# Substitutions in an antibody Fv against a Roseburia rhodanese-like protein

The target was a rhodanese-like domain-containing protein from Roseburia: MAFFTIHPREMEQIILNKHALVLDVRERESYREGHFRGAYCCPYEEIDGWMRHFNRNRTLLVYCEYGSTSLLAARQLSKCGYEVYTVVGGMQAIRRYNGYD

The starting Fv, numbered sequentially along each chain: VH: EVQLVQSGAEVKKPGESLKISCKGSGYYYKNSLVGWVRQMPGKGLEWMGMILFRPSLTYYSEKFKVQVTISADKSISTAYLQWSSLKASDTAMYYCARERNIFIFTMDYWGQGTLVTVSS VL: DIVMTQTPLSLSVTPGQPASISCRSSQSDLESKFSLDPHWYLQKPGQSPQLLIYENDNRFSGVPDRFSGSGSGTDFTLKISRVEAEDVGVYYCMQPTHISVTFGQGTKVEIK

Modelled complex:
């Protein structure tokens, strides 16, 4: 099973073209302080509780704070049968690409 | 201070074109999202669409995507809503709204509204 | 498309009494714990809409603490603990997705 790594600049087109669900796998506190538009709060530590709740034909786009935790999530989700994209550099890279430091 | 100032009221005839504007005081169209909302007389709020500047993308409500054009001129911090051919059913109040923080889409800044009247 | 259904559509309240407005989202392809949180707006007579509550339960700056939001899944509620004359207007819930926005039909609140 494979997943794809993408740069933040690709996020909007993948969401539009694939109708992707955006999953923030950071802690709830980080999510509440600010998250990507329309992202669902899906903490990685709770992955066993939420990973099977999506329709398997849905494309998932996952991110964490720095990119490493969402790689782990993407690997697990792809093994469940989802098409998965993960964002290189996580929320830090997303903020920098969008002009927020 | 952030403010959204919309162009003035319009009285038009069916078949005429129209372009209304929403000018923001401030910088942030690079990271901004500006939405347009219709309110027909005595009715509720209807989202028409929005424009995102990075990447440059426009999202439309299915209802409106062939009826209007949403655009922007970043150099003057202005978003536009445009009809090529107005109908009487386009008579409504039109609001623009933008987010302060692109990571929490709240539409927390609203323009004063532009009343468009289309009648014979 | 998401549909946001508000109840009631009209509410007449004695000053000082509580009011409660419900909002239900048709977005149900996710389990209840994975819904996107709604925002609540007030449109006072003759004015533009103004934000009251964002992401279900966060009061926007300057909003009195008599306003509160709650709910989860597809069912959300705005409460006004003691309605005042200045609270008159139409209340809307709104649920964003990344590519769209959906408003509820609105709930008109009046003082009787």
């Amino acid at each position: 099973m494979a997943f794809f790594t993408i740069h933040p600049r690709e996020m909007e087109q993948i969401i539009l073209n694939k109708h992707a669900l955006v999953l923030d796998v950071r802690e709830r506190e980080s999510y509440r302080e600010g998250h990507f538009r329309g992202a669902y709060c899906c903490p990685y530590e709770e992955i066993d509780g939420w990973m099977r709740h999506f329709n398997r034909n849905r494309t998932l786009l996952v991110y964490c704070e720095y990119g490493s935790t969402s790689l782990l999530a993407a690997r697990q989700l792809s093994k469940c049968g989802y098409e998965v994209y993960t964002v290189v550099g996580g929320m830090q890279a997303i903020r920098r690409y969008n002009g927020y430091d | 201070e952030v403010q959204l100032v919309q162009s003035g009221a319009e009285v038009k005839k069916p078949g005429e074109s129209l372009k209304i504007s929403c000018k923001g005081s401030g910088y942030y169209y690079k990271n901004s999202l500006v939405g347009w909302v219709r309110q027909m007389p005595g009715k509720g709020l209807e989202w028409m669409g929005m424009i995102l500047f990075r990447p440059s993308l426009t999202y439309y409500s299915e209802k409106f995507k062939v009826q209007v054009t949403i655009s922007a001129d970043k150099s003057i911090s202005t978003a536009y809503l445009q009809w090529s051919s107005l109908k009487a059913s386009d008579t409504a109040m039109y609001y623009c709204a933008r987010e302060r923080n692109i990571f929490i889409f709240t539409m927390d800044y609203w323009g004063q509204g532009t009343l468009v009247t289309v009648s014979s | 498309d998401i549909v946001m259904t508000q109840t009631p559509l009209s509410l007449s309240v004695t000053p000082g009494q509580p009011a409660s407005i419900s909002c239900r989202s048709s977005q149900s392809d996710l389990e209840s714990k994975f819904s996107l949180d709604p925002h609540w707006y007030l449109q006072k007579p003759g004015q533009s809409p103004q934000l009251l509550i964002y992401e279900n339960d966060n009061r926007f700056s300057g909003v009195p603490d008599r306003f509160s939001g709650s709910g989860s899944g597809t069912d959300f509620t705005l409460k006004i603990s003691r309605v005042e004359a200045e609270d008159v207007g139409v209340y809307y819930c709104m649920q964003p997705t990344h590519i769209s926005v959906t408003f509820g039909q609105g709930t008109k609140v009046e003082i009787k």

All structures and binding effects described here were computed rather than measured.

## Light D29S and S35K

For light D29S with S35K, the predicted binding verdict was neutral. Neither Asp29 nor Ser29 held a steady contact, and Lys35 only grazed target Tyr40, as Ser35 had. The charge changes probably lay too far out to matter, and the starting design remained the baseline.

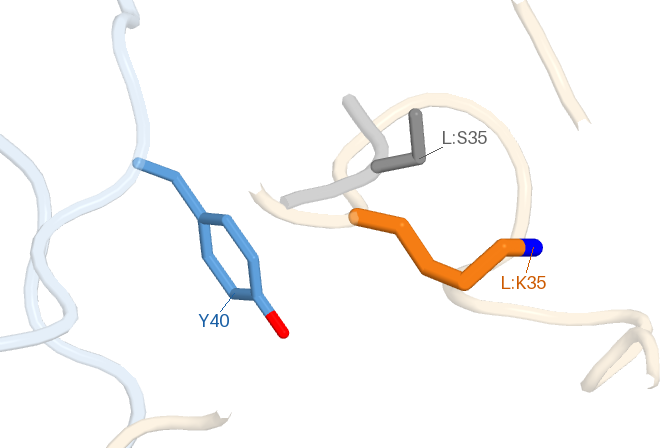
Light S35K beside target Tyr40, with the old side chain gray, the new one orange and the target blue. Each close-up shows one of several predicted models, with close polar atoms joined by dashes; the description keeps to bonds found in a majority of the models.

## Light L30P

Light L30P modified the binder, and its predicted affinity held steady. Proline gave up the contact of Leu30 with target Phe54, while heavy Ile102 and Phe103 gained main-chain hydrogen bonds to target Arg37 and His35. These changes may have offset each other. Leu30 stayed.

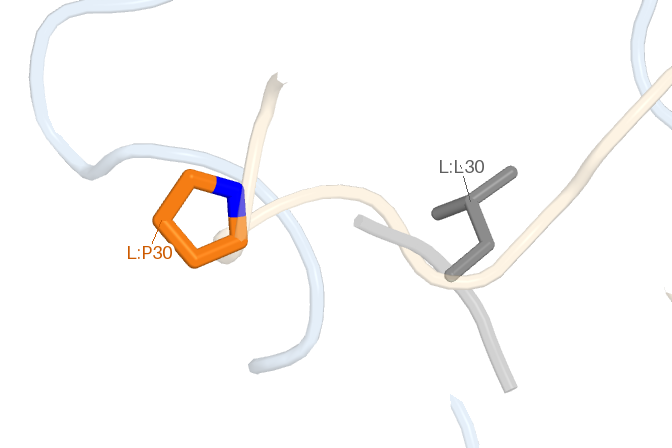
Light L30P, with the old binder laid onto the new pose and no target residue close enough to draw.

## Light N58R

The binder bearing light N58R was predicted to engage the target more tightly than the baseline did. Asn58 had only brushed target Arg32, whereas arginine lay against it and hydrogen-bonded to its backbone. Arginines can stack despite their like charges, and here the added reach apparently outweighed the repulsion. N58R was carried forward.

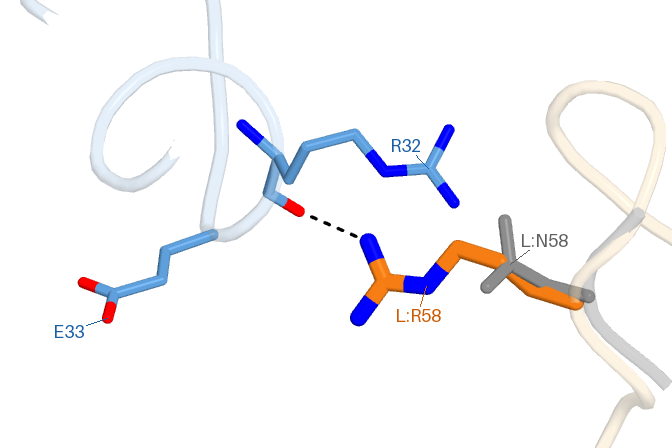
Light N58R with target Arg32 and Glu33.

## Heavy L52D

For heavy L52D, the computed verdict was strongly unfavorable. Leu52 had rested against target Glu12, and with aspartate the binder could not be placed reliably. A carboxylate beside another acid plausibly cost both repulsion and desolvation, though there were no dependable new contacts to inspect. Leu52 was retained.

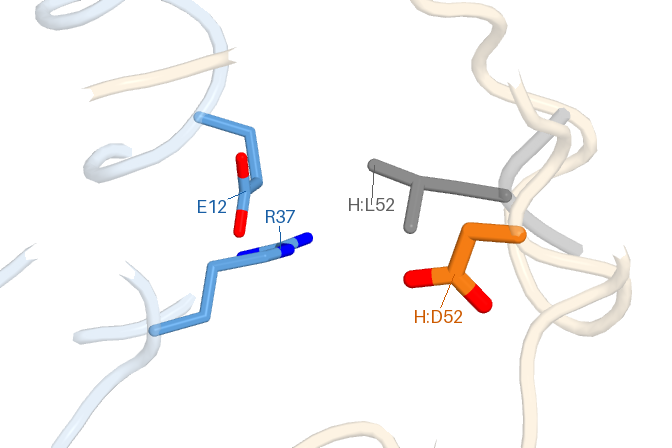
Heavy L52D with target Glu12 and Arg37.

## Light S32E

With light S32E, modelled affinity held steady. Neither serine nor glutamate made a lasting contact from this CDR-L1 position, so the new charge had no evident partner. The baseline stood.

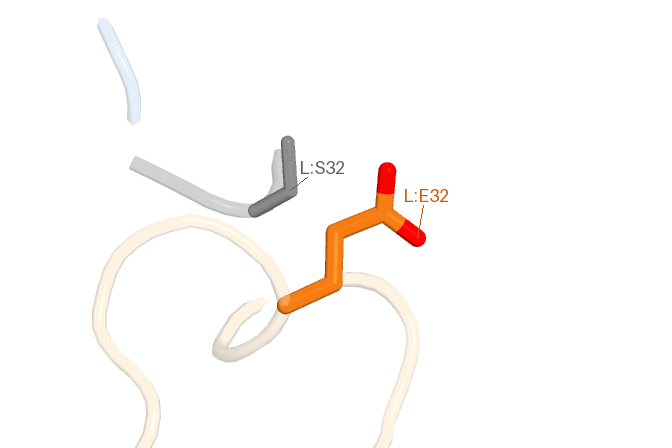
Light S32E, with no target residue near enough to draw.

## Heavy Y28I

The design bearing heavy Y28I was expected to bind about as tightly as the baseline. Tyr28 had skimmed target Tyr100, and isoleucine made no steady contact. Heavy Ile102 picked up target Tyr100, while contacts with target Gln13 and Phe54 lapsed. The substitution was not kept.

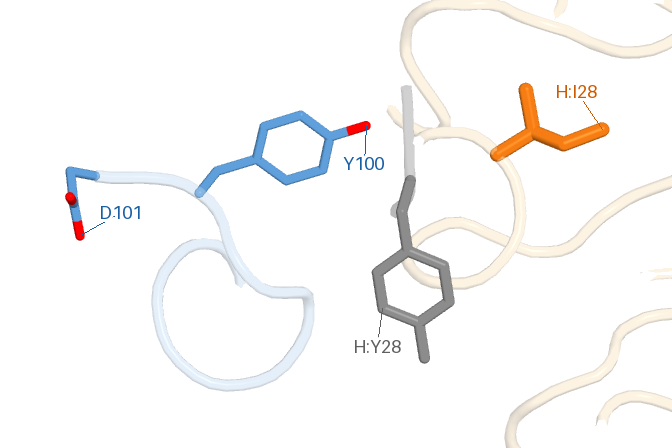
Heavy Y28I with target Tyr100 and Asp101.

## Light F34L

The predicted verdict on light F34L was neutral. Phe34 had covered target Tyr40, Cys42, Trp50 and Phe54, and leucine kept all but Trp50. Light Glu31 also gained a salt bridge to target Arg58. A smaller hydrophobe seemed adequate on this aromatic patch, but Phe34 stayed.

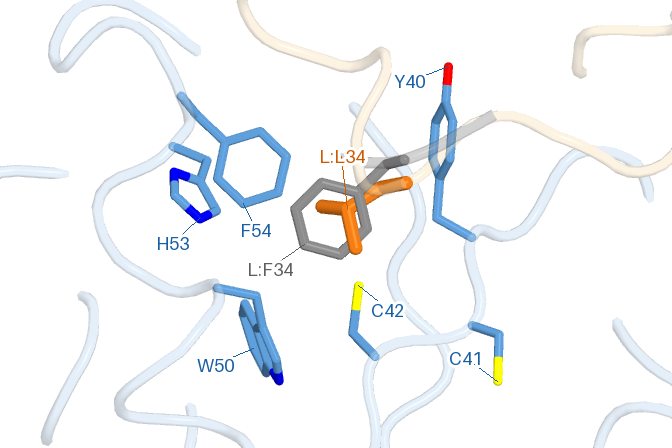
Light F34L with target Tyr40, Cys42, Trp50 and Phe54.

## Heavy P55V, Y59A and I102V

Heavy P55V, Y59A and I102V went in together, and computed affinity scarcely moved. Val55 lost the proline's contact with target Glu12, while Ala59 lost the tyrosine's hydrogen bond to Glu12 and most of its contact with target Leu16. In possible compensation, target Arg37 gained a main-chain hydrogen bond with heavy Val102 and a salt bridge with heavy Glu99. None was adopted.

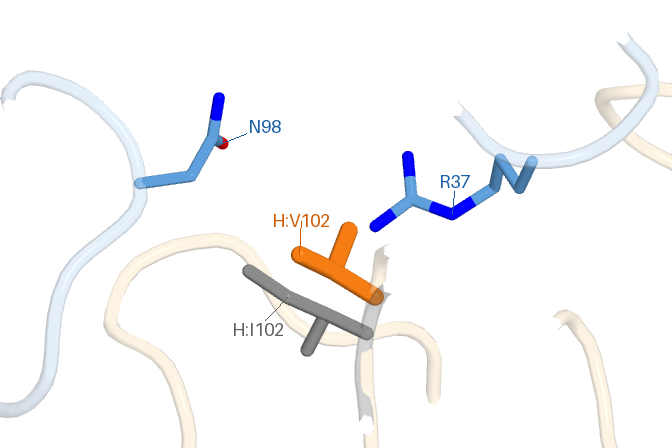
Heavy I102V with target Arg37 and Asn98.

## Heavy L57F with light D57N and R58N

The binder bearing heavy L57F with light D57N and R58N was predicted to bind far less tightly than the baseline, and was discarded. No reliable pose emerged. Heavy Leu57 had touched target Glu12 and Gln13, and both light residues had held target Arg32, Asp57 through a salt bridge. Weakening that grip was a plausible cause, although the phenylalanine's share could not be separated.

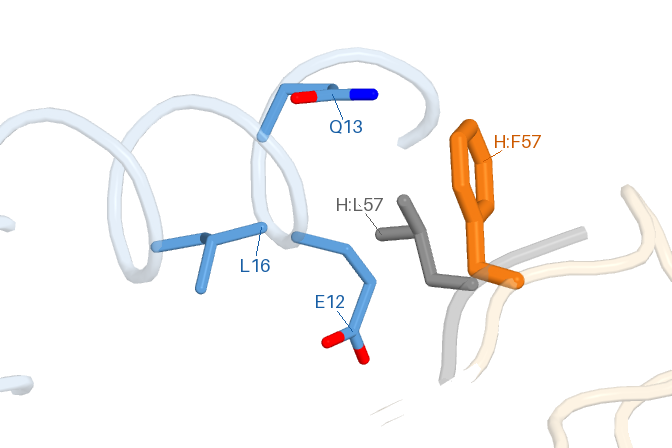
Heavy L57F laid onto the earlier design's pose, with target Glu12, Gln13 and Leu16.

## Heavy L33Y, L52I and Y59F

For heavy L33Y, L52I and Y59F, the predicted verdict was favorable. Tyr33 still lay against target Arg37, Ile52 against target Glu12 and Phe59 against target Leu16, although removing the Tyr59 hydroxyl cost a hydrogen bond to Glu12. The backbone of heavy Arg54 gained one to target Tyr97. These modest changes did not clearly explain the improvement. All three substitutions entered the baseline.

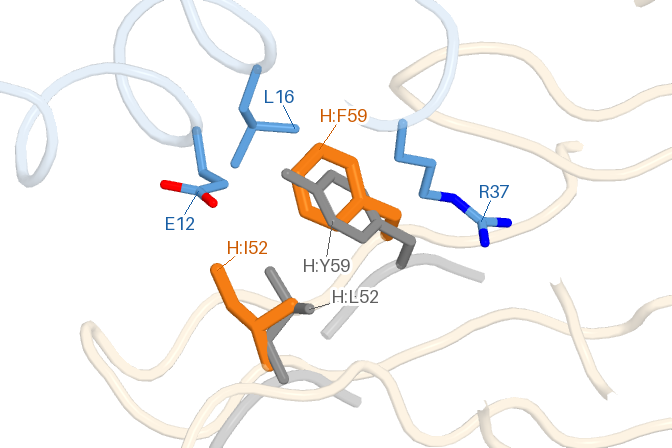
Heavy Y59F and L52I with target Glu12, Leu16 and Arg37.

## Heavy R54K and F103L with light R58W

With heavy R54K and F103L and light R58W, predicted affinity fell sharply. Heavy Phe103 had nestled among target Gly34, His35, Phe36, Met91, Ile94, Arg95, Asn98 and Tyr100; leucine kept only Met91 and the main-chain bond to His35. Heavy Lys54 lost the arginine's hydrogen bonds to target Tyr97, while light Trp58 still leaned on target Arg32. Underfilling the pocket looked the likeliest cause, but it was not isolated. The baseline stood.

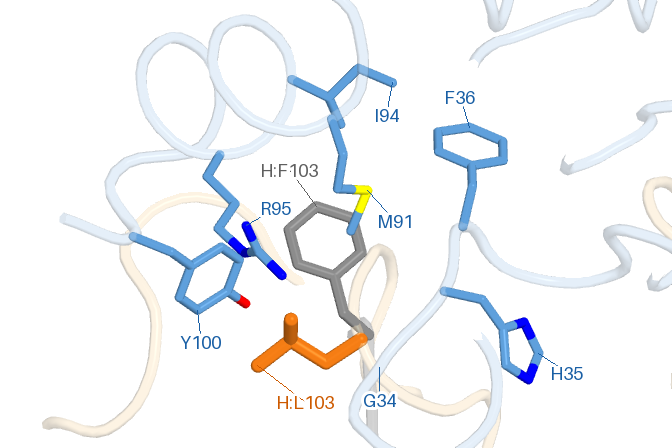
Heavy F103L with target His35, Phe36, Met91, Ile94, Arg95 and Tyr100.

## Heavy T58Y

The design bearing heavy T58Y was modelled as binding less tightly than the baseline. Neither residue touched the target steadily, so direct contacts did not explain the loss. The backbone hydrogen bond from heavy Arg54 to target Tyr97 disappeared, perhaps reflecting a shift in CDR-H2. Thr58 was kept.

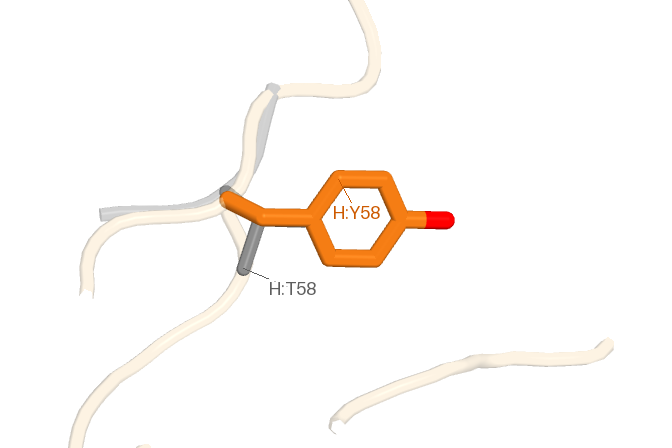
Heavy T58Y, with no target residue within drawing range.

## Heavy N31T with light E55T

The computed verdict on heavy N31T with light E55T was strongly unfavorable. Heavy Thr31 still touched target Asn98 but lacked the asparagine's hydrogen bond to the target Tyr97 backbone. Light Thr55 lost both the glutamate's hydrogen bond and its packing with target His35. Threonine may have been too short at either site, and neither substitution was kept.

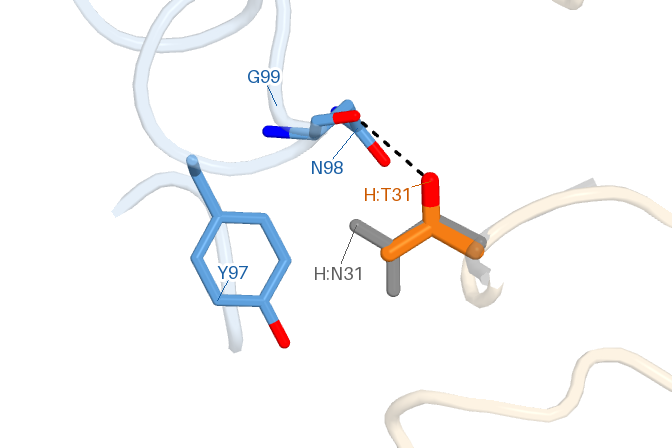
Heavy N31T with target Tyr97, Asn98 and Gly99.

## Heavy R100W with light H98S

Through heavy R100W and light H98S, predicted affinity rose. Heavy Trp100 packed against target Tyr100, where arginine had offered a backbone hydrogen bond. Light Ser98 kept target Ile15, let go of Val22, and hydrogen-bonded to the backbone of target Ala20 instead of Gly38. Heavy Tyr33 also traded its contact with target Arg37 for a hydrogen bond to Glu12. Aromatic packing and a smaller CDR-L3 residue may together have reseated the loops. Both substitutions were carried forward.

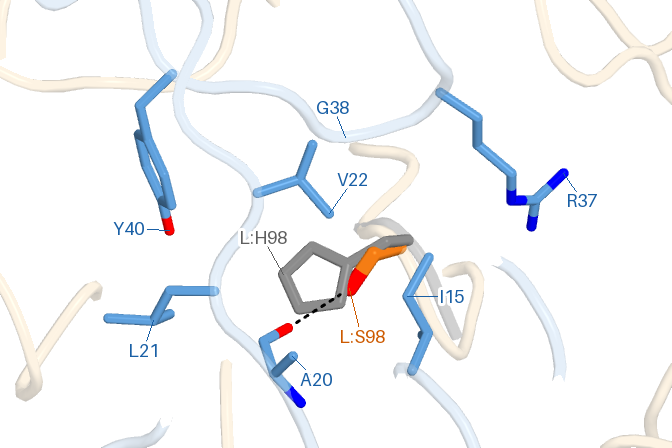
Light H98S with target Ile15, Ala20, Val22 and Gly38.

## Light S35F

The binder bearing light S35F was predicted to hold the target about as tightly as the baseline did. Phenylalanine merely grazed target Tyr40, like serine and lysine before it, which suggested that this position contributed little. Ser35 stayed.

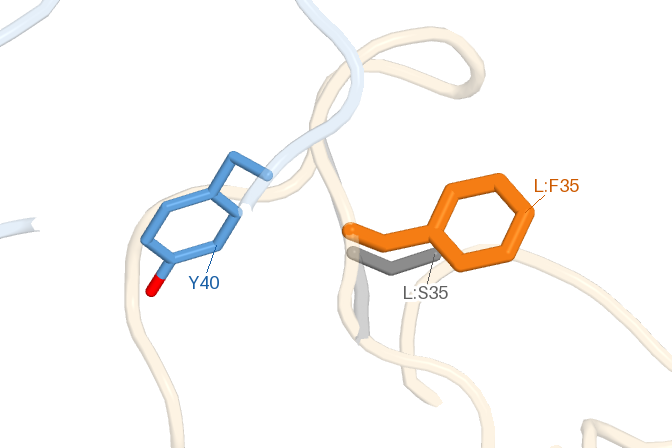
Light S35F with target Tyr40.

## Heavy I102K with light L30P and L36Y

For heavy I102K with light L30P and L36Y, the modelled verdict was unfavorable. Heavy Ile102 by then sat against target Ile94, Arg95 and Tyr100, and lysine exchanged these for packing and a hydrogen bond with Asn98. Light Pro30 lost target Tyr40 and Phe54, whereas light Tyr36 preserved the contacts with target Gly38 and Tyr40. Lost hydrophobic packing was a reasonable explanation, though L30P alone had been neutral on an earlier baseline. The set was dropped.

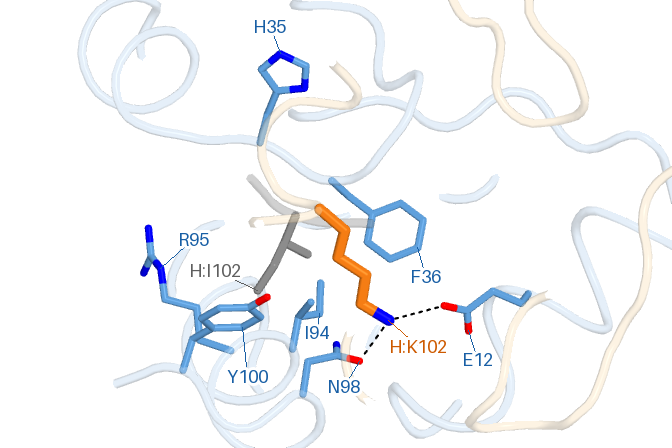
Heavy I102K with target Ile94, Arg95, Asn98 and Tyr100.

## Light F34I, E55R and R58Y

With light F34I, E55R and R58Y, computed affinity fell. Ile34 added target Tyr40 and Phe54 to its contacts, but Arg55 lost the hydrogen bond to target His35, and Tyr58 lost the one to the target Arg32 backbone. Arg55 did bond to that backbone, yet replacing an acid with a base beside Arg32 may have been costly. The baseline was unchanged.

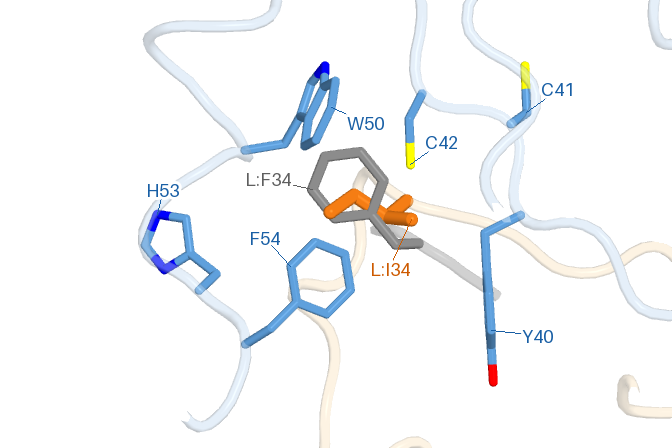
Light F34I with target Tyr40, Cys42, Trp50 and Phe54.

## Heavy L57F and I102L

The design bearing heavy L57F and I102L was expected to bind less tightly than the baseline. Phe57 reached target Leu16 as well as Glu12 and Gln13, and Leu102 exchanged target Arg95 for Met91 and Asn98. Those contacts gave no obvious reason for the decline, although heavy Asn31 lost its backbone hydrogen bond to target Tyr100 and heavy Phe59 lost target Ile15. Neither substitution was kept.

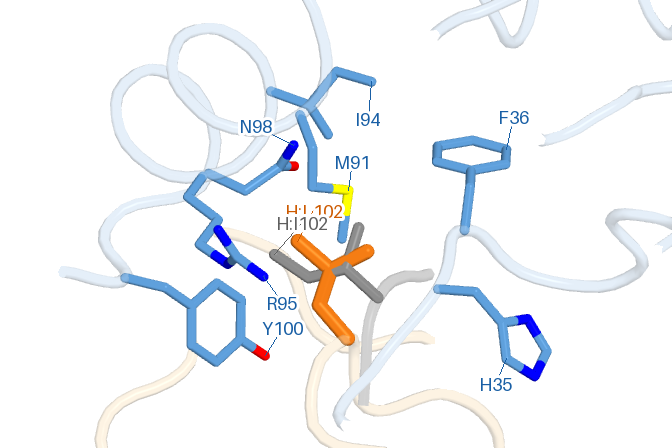
Heavy I102L with target Met91, Ile94, Arg95, Asn98 and Tyr100.

## The final design and what the predictions favored

The best design carried heavy L33Y, L52I, Y59F and R100W with light N58R and H98S. It had a confidently modelled interface and was predicted to bind far better than the start.

Its sequence: VH: EVQLVQSGAEVKKPGESLKISCKGSGYYYKNSYVGWVRQMPGKGLEWMGMIIFRPSLTFYSEKFKVQVTISADKSISTAYLQWSSLKASDTAMYYCAREWNIFIFTMDYWGQGTLVTVSS VL: DIVMTQTPLSLSVTPGQPASISCRSSQSDLESKFSLDPHWYLQKPGQSPQLLIYENDRRFSGVPDRFSGSGSGTDFTLKISRVEAEDVGVYYCMQPTSISVTFGQGTKVEIK

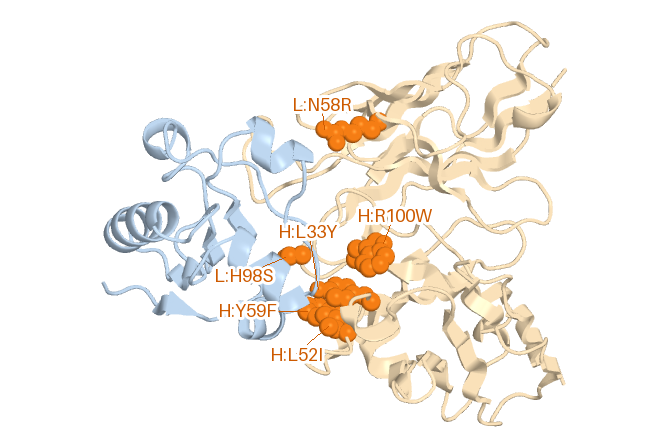
The final complex, with the target pale blue, the binder pale orange and side chains that differ from the start as orange spheres.

Against target Glu12, Ile15 and Leu16, the predictions favored hydrophobic residues at heavy 52, 57 and 59, with heavy Tyr33 supplying a hydrogen bond and a small serine at light 98. Along target Ile94 to Tyr100, they favored the nonpolar bulk of heavy Trp100, Ile102 and Phe103, alongside hydrogen bonds from heavy Asn31 and Arg54. Target Arg32 and His35 suited acidic light Glu55 and Asp57, plus light Arg58, the only gain traced to a single substitution. Heavy Glu99 paired with target Arg37, and hydrophobic light 30, 34 and 36 covered the patch around target Tyr40 and Trp50, with some latitude in shape.

The clearest things to avoid were aspartate at heavy 52 and, less severely, tyrosine at heavy 58. On the less certain evidence of combined substitutions, the predictions also disfavored shrinking heavy Phe103, charging heavy 102, enlarging heavy Leu57, and removing the polar contacts with target Arg32, His35 and Tyr97.